Mutating a nanobody against a PadR transcription regulator

A lone cysteine sits on a helix of our target, a PadR N-terminal domain-containing transcription regulator from Bacillota. Around it lies a site made of a small hydrophobic patch, charged helical side chains, a short acidic loop and neighbouring strands.

The target sequence is: MSITADIIRGHTETIILANLMEHDSYGYQINKDILRKTDNRYELKEATLYTAFRRLEQAGYITAYWGDEKVGARRRYYSITQEGRKACERGLREWKEAKAMIDRLLEPAQ

The starting nanobody is: EVQLVESGGGVVQPGRSLRLSCAASGFPLRYYGMHWVRQAPGKGLEWIGNIQFVDITKYNPSLKSLVTISRDDSTNTLYLQMNSLRAEDTAIYYCARLYKIRGQGTYWGKGTLVTVSS

Backbone model:
Amino acid sequence: MSITADIIRGHTETIILANLMEHDSYGYQINKDILRKTDNRYELKEATLYTAFRRLEQAGYITAYWGDEKVGARRRYYSITQEGRKACERGLREWKEAKAMIDRLLEPAQ
Amino acid sequence: EVQLVESGGGVVQPGRSLRLSCAASGFPLRYYGMHWVRQAPGKGLEWIGNIQFVDITKYNPSLKSLVTISRDDSTNTLYLQMNSLRAEDTAIYYCARLYKIRGQGTYWGKGTLVTVSS
Repeated sequence: MSITADIIRGHTETIILANLMEHDSYGYQINKDILRKTDNRYELKEATLYTAFRRLEQAGYITAYWGDEKVGARRRYYSITQEGRKACERGLREWKEAKAMIDRLLEPAQ
Repeated sequence: EVQLVESGGGVVQPGRSLRLSCAASGFPLRYYGMHWVRQAPGKGLEWIGNIQFVDITKYNPSLKSLVTISRDDSTNTLYLQMNSLRAEDTAIYYCARLYKIRGQGTYWGKGTLVTVSS
């Protein structure tokens, strides 16, 4: 497992919340967006994604509803809550702080 | 209650600059994507641009060099800076909180009129 994949997986919940900040979405669409943003280099395993959805629902950060599709199976959409928006902002702050610390630790002496 | 109130409109000479404000209440502006839209007399709605919750901005390509969207989280206020104004910029300017898939949480201000005239 690459170190990049481990780092991304550690931020799965924040990545999902960030995807929901501007619009409701569903699992397939979120993974498609992740692929696009990473130039097809990364996607979440389905089990990882739905485990994260369950945790976010239990925490009150997202809610779910069934879509109104007329063709094919109905999709389970997720909508971010106000607490989810706050959690997303905290996750982004934590990442910025972690990145700054790692950058300093990896910087050559002087 | 979510409310958006635009201000800063009025009569301005061509070539001048103008900054519009959108005071938001009932929600923390910083957590939402926000949009500016205008409607010239007798015309349809024209999207100007947006600012996302991570401060990434996107603009209508035809207006990109003339406008800047920003916000001040401490005053919960969204801004539209417009430069080199022309008569064709005469319009009612709206700020909006939009949602793409389900209409829950779609809100518009009442608008502020900008008239560009000698």

Both chains are numbered sequentially, without an antibody numbering scheme. Every structure and change in binding here is computed, with nothing measured at the bench. Each round mutates the baseline, the best design so far.

Phe53, in the binder's CDR2, rests against target Ala18, Met21, Cys88 and Leu92. What does F53L do? The predicted effect is strongly positive, and this becomes the baseline. Leucine trades target Ala18 for Glu89 and keeps the other three, while binder His35 and Gln52 gain hydrogen bonds to target Glu22. A smaller hydrophobic side chain may seat the nanobody more comfortably.

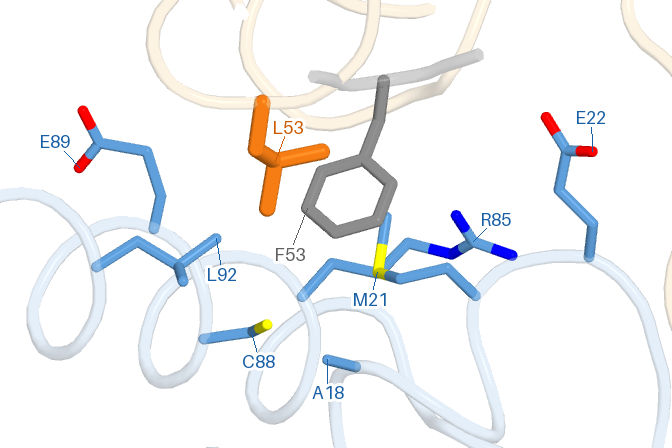
F53L, with the old side chain gray, the new one orange, and target residues including Met21, Cys88 and Leu92 blue. Throughout, dashed lines are the polar contacts of just the one model drawn; some don't hold up in repeat predictions, and the text doesn't count them.

In CDR3, Lys100 pairs backbones with target Glu22, and Arg102 leans on target Tyr65. How do K100E and R102G fare together? Their predicted effect is positive, and both are kept. Glu100 retains the pairing and Gly102 only grazes the surface, but binder Ile101 and Gln104 gain hydrogen bonds to target Asp24 and Ser79. The loop may settle better, though neither mutation can be credited alone.

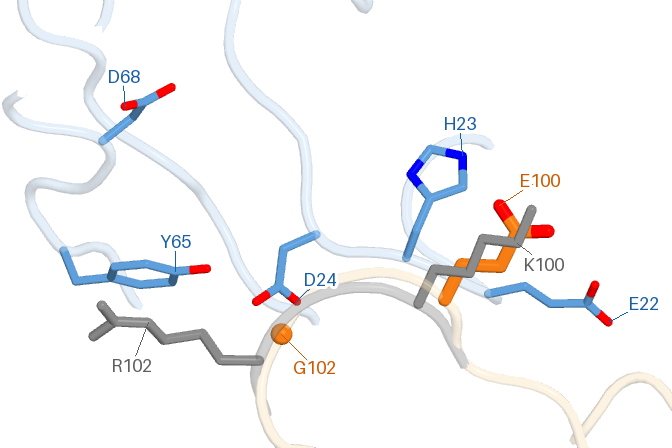
K100E and R102G beside target Glu22, Asp24 and Tyr65.

Val54 of CDR2 touches target Glu89, Leu92, Arg93 and Lys96, while binder Gly102 brushes target Asp24 and Tyr65. What about V54L with G102R? The prediction is negative, so the baseline stands. Leu54 loses target Lys96, the arginine makes little contact, and binder Ile101 loses its backbone bond to target Asp24, which may explain the cost.

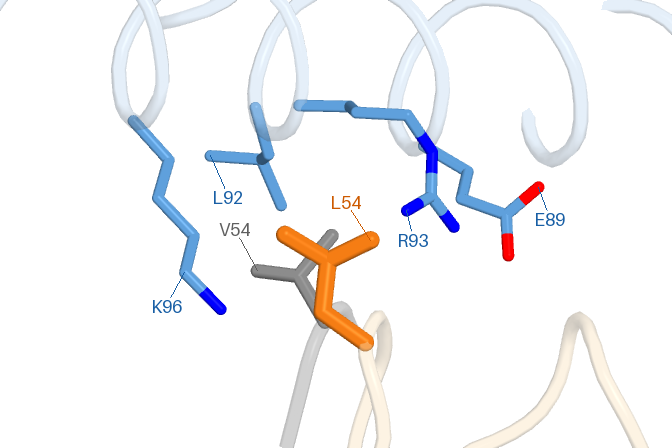
V54L against target Glu89, Leu92, Arg93 and Lys96.

Tyr31 of CDR1 lies along target Arg85, Lys86 and Glu89, binder Leu53 occupies the hydrophobic patch, and Tyr99 of CDR3 spans the target loop from Met21 to Asp24. What follows from Y31Q, L53R and Y99D? A strongly negative predicted effect, and none is kept. The nanobody can no longer be placed reliably. Charge on the patch, acid beside an acidic loop and the lost rings could all contribute.

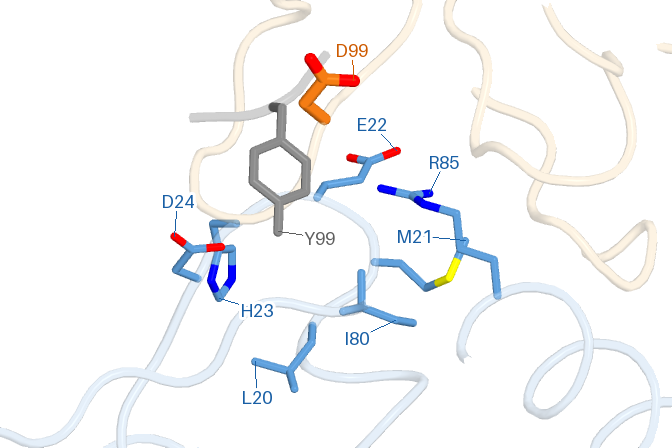
Y99D near target Met21 through Asp24, with the variant overlaid on the earlier pose.

Binder Ile101 touches target His23 and pairs backbones with target Asp24. Does I101G matter? The predicted effect is negative, and isoleucine stays. Glycine hardly reaches Asp24, the nanobody shifts, and its Arg30 loses a salt bridge to target Glu89. With glycine also at binder position 102, the loop may be too flexible.

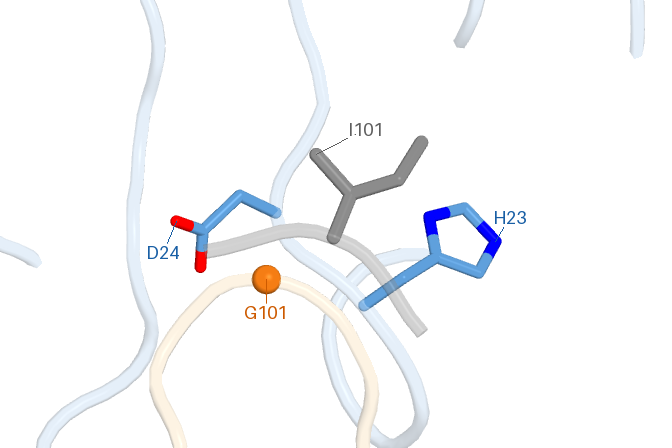
I101G beside target His23 and Asp24.

In CDR1, Pro28 skims target Gln82, and Arg30 makes that salt bridge while lying near the like charge of target Arg93. How do P28G and R30Y turn out? Strongly negative in the prediction, so both are dropped. Gly28 has no lasting partner, Tyr30 meets target Lys96, and binder Tyr31 leaves target Arg85 and Lys86. CDR1 appears to slide along the helix.

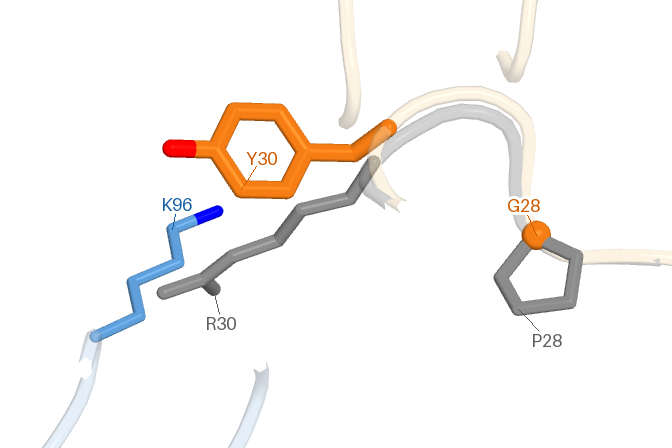
R30Y and P28G with target Lys96, the old binder overlaid on the new pose.

Binder Tyr99 covers the acidic loop and hydrogen-bonds to target Asp24, with Ile101 bound alongside and Gly102 at the fringe. What happens with Y99M, I101T and G102W? This round's predicted effect is strongly negative, and the baseline holds. No dependable arrangement emerges, so contacts cannot explain the result, though losing the tyrosine's ring and hydroxyl is a plausible cause.

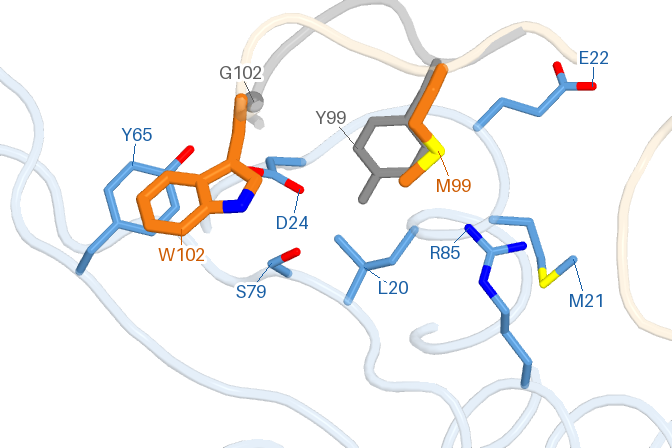
Y99M and G102W among target residues including Glu22, Asp24 and Tyr65.

In CDR2, Gln52 hydrogen-bonds to target Glu22 and Ile56 has no regular partner, while CDR3's Ile101 holds target His23 and Asp24. Where do Q52N, I56N and I101G lead? To a large negative predicted effect, and all are discarded. Asn52 and Gly101 lose their hold, and Asn56 merely brushes target Lys96. Releasing the acidic loop at two points may be responsible.

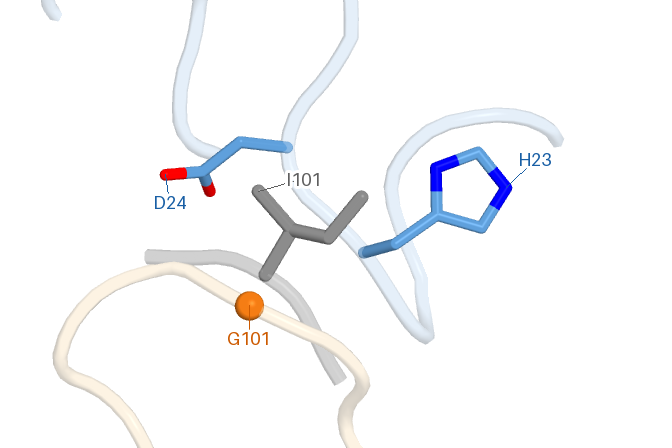
I101G with target His23 and Asp24.

Binder Arg30 pairs its charge with target Glu89. What does R30G do alone? Its predicted effect is strongly negative, so arginine remains. The salt bridge disappears, and the glycine backbone bonds to target Lys96, farther along the helix. The arginine probably helps position CDR1, although glycine's flexibility could also matter.

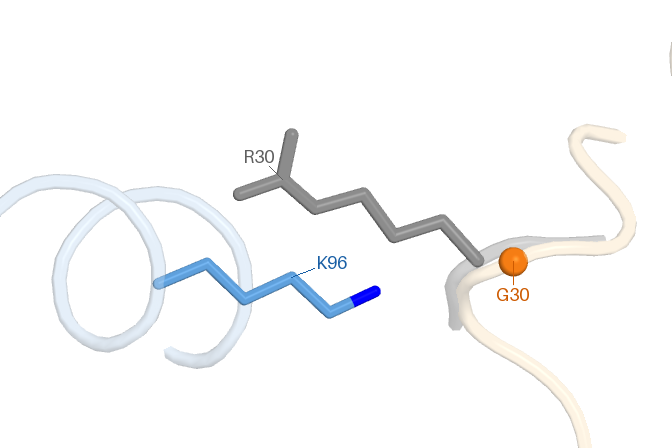
R30G with target Lys96, the old binder overlaid on the new pose.

Binder Pro28 and Gly102 touch the target lightly, whereas Tyr99 lies across its acidic loop. What would you expect of P28S, Y99L and G102M? The prediction is strongly negative, and nothing carries forward. The complex is too uncertain to read, but leucine cannot supply tyrosine's flat ring or its side-chain hydrogen bond, which may be part of the reason.

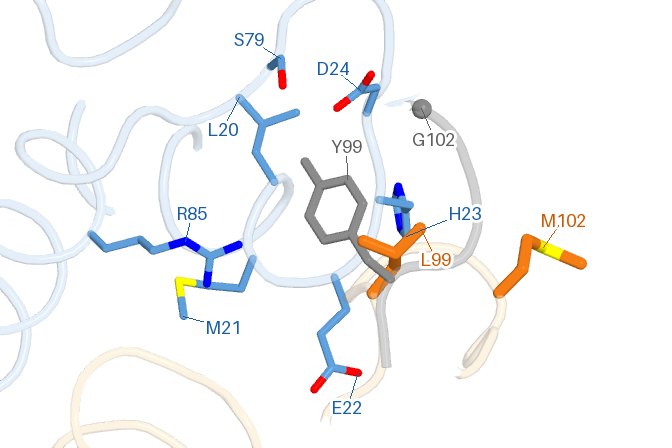
Y99L and G102M near target Met21 through Asp24, with the variant overlaid on the earlier pose.

In CDR3, Leu98 just reaches target Glu22, as Gly102 does target Asp24 and Tyr65. How about L98R and G102H? The predicted effect comes out negative, leaving the baseline in place. Arg98 contacts target Glu22 and His102 finds target Tyr77, but binder Ile101 and Gln104 lose their bonds to target Asp24 and Ser79. The new contacts seem not to repay those losses.

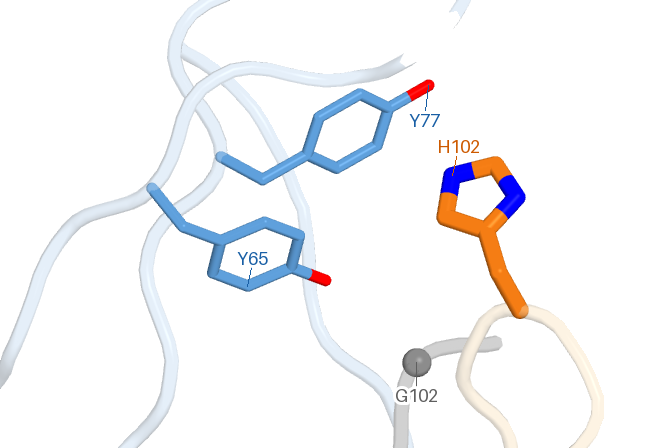
G102H near target Tyr65 and Tyr77, the old binder overlaid on the new pose.

Gly33 of CDR1 scarcely meets target Met21 and Glu22, while binder Ile101 holds target His23 and Asp24 and Gly102 makes only glancing contact. What comes of G33Y, I101G and G102R? The predicted effect is positive, and all three join the baseline. Tyr33 settles against target Met21 and Glu22. Gly101 touches little, but binder Glu100 and Arg102 make backbone hydrogen bonds to target Asp24, and Arg102 rests on target Tyr65. Binder Gln52 gives up its bond to target Glu22. The new ring may fill a gap while arginine steadies the loop beside Gly101, so mutations from two losing rounds can belong to a winning combination.

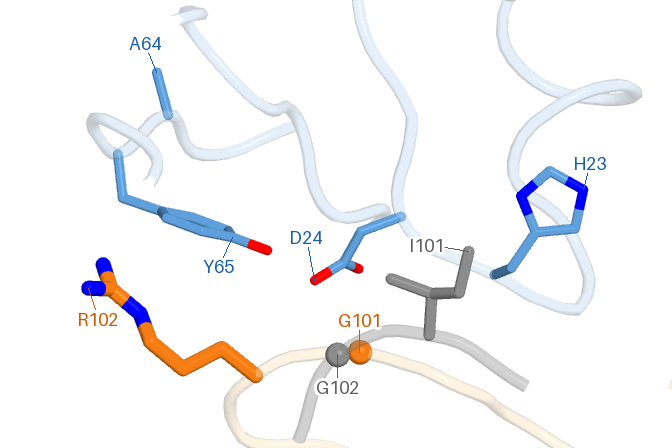
G102R and I101G beside target His23, Asp24 and Tyr65.

Binder Leu53 nestles among target Met21, Cys88, Glu89 and Leu92, and binder Leu98 grazes target Glu22. What do L53K and L98S bring? A strongly negative prediction, and neither is adopted. There is no trustworthy placement to inspect. Burying lysine's charge in the hydrophobic patch is a likely cost, though the serine may contribute.

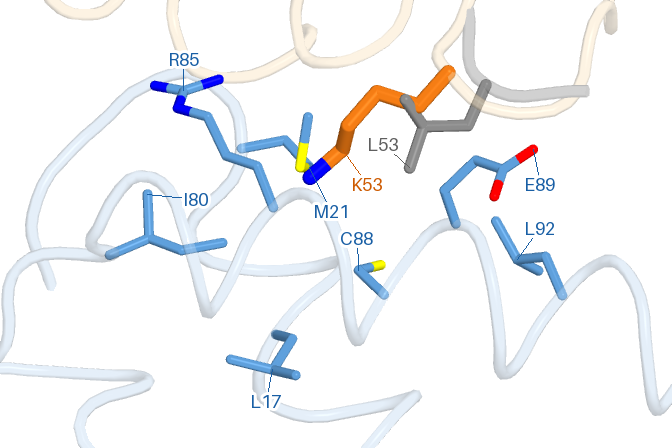
L53K near target Met21, Cys88 and Leu92, with the variant overlaid on the earlier pose.

Binder Arg30 and Tyr31 hold the helix around target Glu89, and binder Tyr99 now reaches target Ile80 as well as the acidic loop. How do R30W, Y31W and Y99K compare? Their predicted effect is strongly negative, and they are set aside. The binding geometry is unresolved, perhaps because both the helix and loop contacts are disturbed at once.

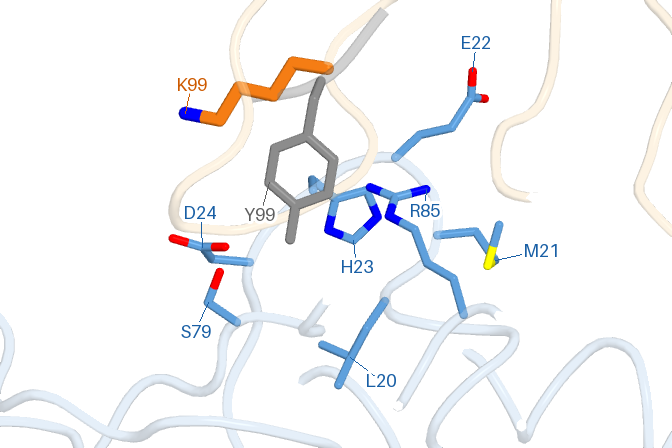
Y99K near target Met21 through Asp24, with the variant overlaid on the earlier pose.

Binder Pro28 skims target Gln82, Val54 touches target Glu89, Leu92 and Arg93, and Glu100 pairs backbones with target Glu22 and Asp24. What of P28D, V54L and E100K? The predicted effect is about neutral, and the baseline is retained. Asp28 has no settled contact, while Leu54 and Lys100 keep the same partners. Binder Arg30 loses its salt bridge, suggesting that this bond alone does not explain the cost of R30G.

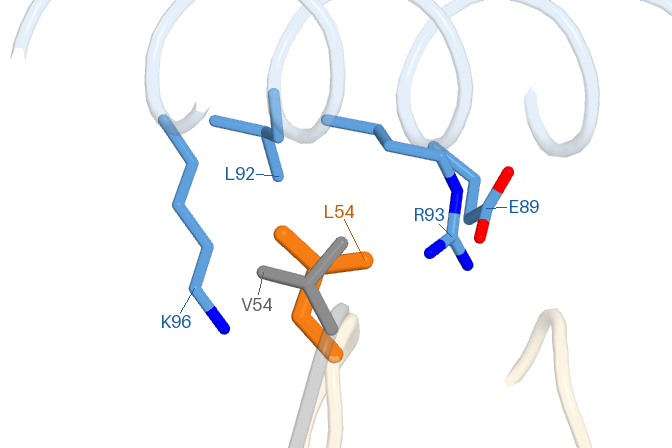
V54L beside target Glu89, Leu92 and Arg93.

Binder Leu53 contacts target Met21, Cys88, Glu89 and Leu92. What does L53N, similar in size but polar, do? The predicted effect is negative, so leucine stays. Asparagine keeps target Glu89 and Leu92 but loses Met21 and Cys88. An amide probably suits those sulfur-bearing side chains less well than a hydrocarbon does.

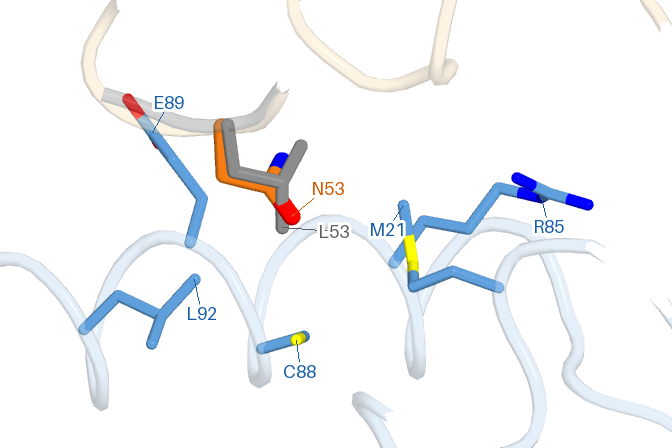
L53N among target Met21, Cys88, Glu89 and Leu92.

Binder Tyr31 lies against target Arg85, Lys86 and Glu89. How does Y31E fare? The predicted effect is large and negative, and tyrosine is kept. Despite the two basic residues, glutamate finds no stable contact, and binder Tyr99 loses its packing against target Asp24. This stretch of helix seems to prefer a broad ring across its long side chains to an added charge.

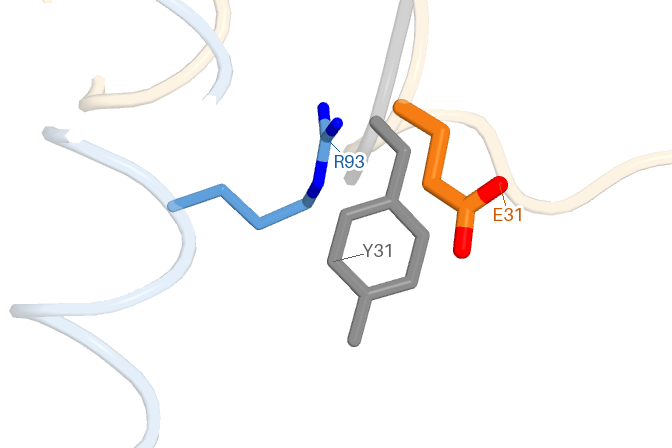
Y31E with target Arg93, the old binder overlaid on the new pose.

Binder Glu100 pairs backbones with target Glu22 and Asp24, and binder Arg102 bonds to Asp24 while touching target Tyr65. What results from E100K and R102P? The prediction is essentially neutral, and neither is taken up. Lys100 keeps both backbone bonds and adds target His23, while Pro102 keeps Tyr65 but loses the hydrogen bond. Position 100 probably tolerates either charge here because it works through its main chain.

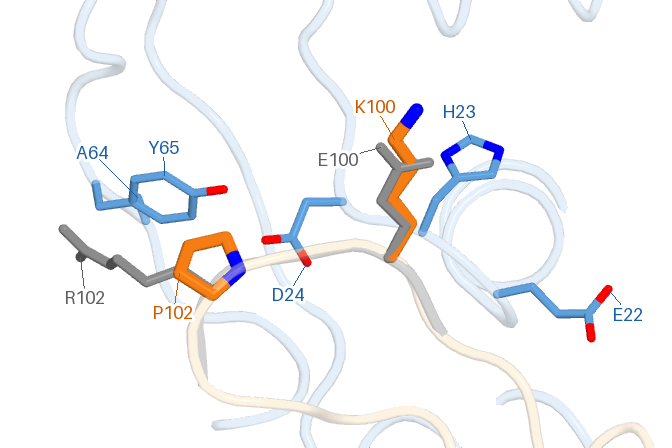
E100K and R102P beside target Glu22, His23, Asp24 and Tyr65.

The best design overall comes from round twelve and is predicted to bind far better than the start. It carries G33Y, F53L, K100E and I101G, with position 102 back at arginine.

Its sequence is: EVQLVESGGGVVQPGRSLRLSCAASGFPLRYYYMHWVRQAPGKGLEWIGNIQLVDITKYNPSLKSLVTISRDDSTNTLYLQMNSLRAEDTAIYYCARLYEGRGQGTYWGKGTLVTVSS

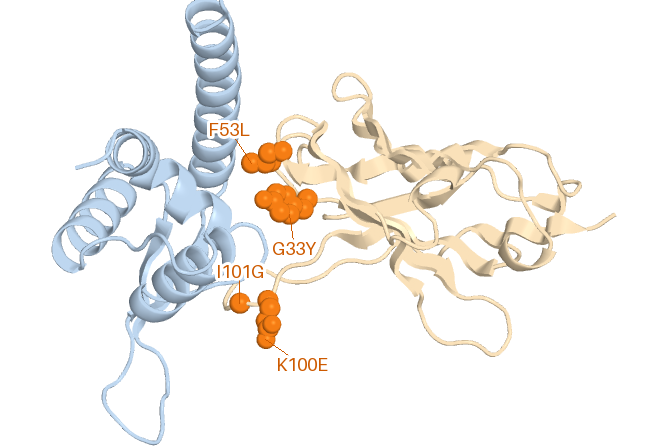
The final complex, with the target pale blue, the binder pale orange and side chains that differ from the start as orange spheres.

So what does this target want from a binder? The predictions favor a compact hydrophobic side chain at position 53, facing target Met21, Cys88 and Leu92, where leucine beats both phenylalanine and asparagine. Along the charged helix they favor binder Arg30 and Tyr31, each supported by a single mutation. At the acidic loop they favor binder Tyr99, although it is only ever replaced alongside other residues, and a CDR3 backbone that hydrogen-bonds to target Glu22 and Asp24. Binder Tyr33 is favored as part of a set with Gly101 and Arg102.

Binder positions 28, 54, 100 and 102 allow some variety in the combinations tried. The predictions argue against a polar or charged residue at 53, glycine at 30, an acid at 31, losing the ring at 99, and adjacent glycines at 101 and 102.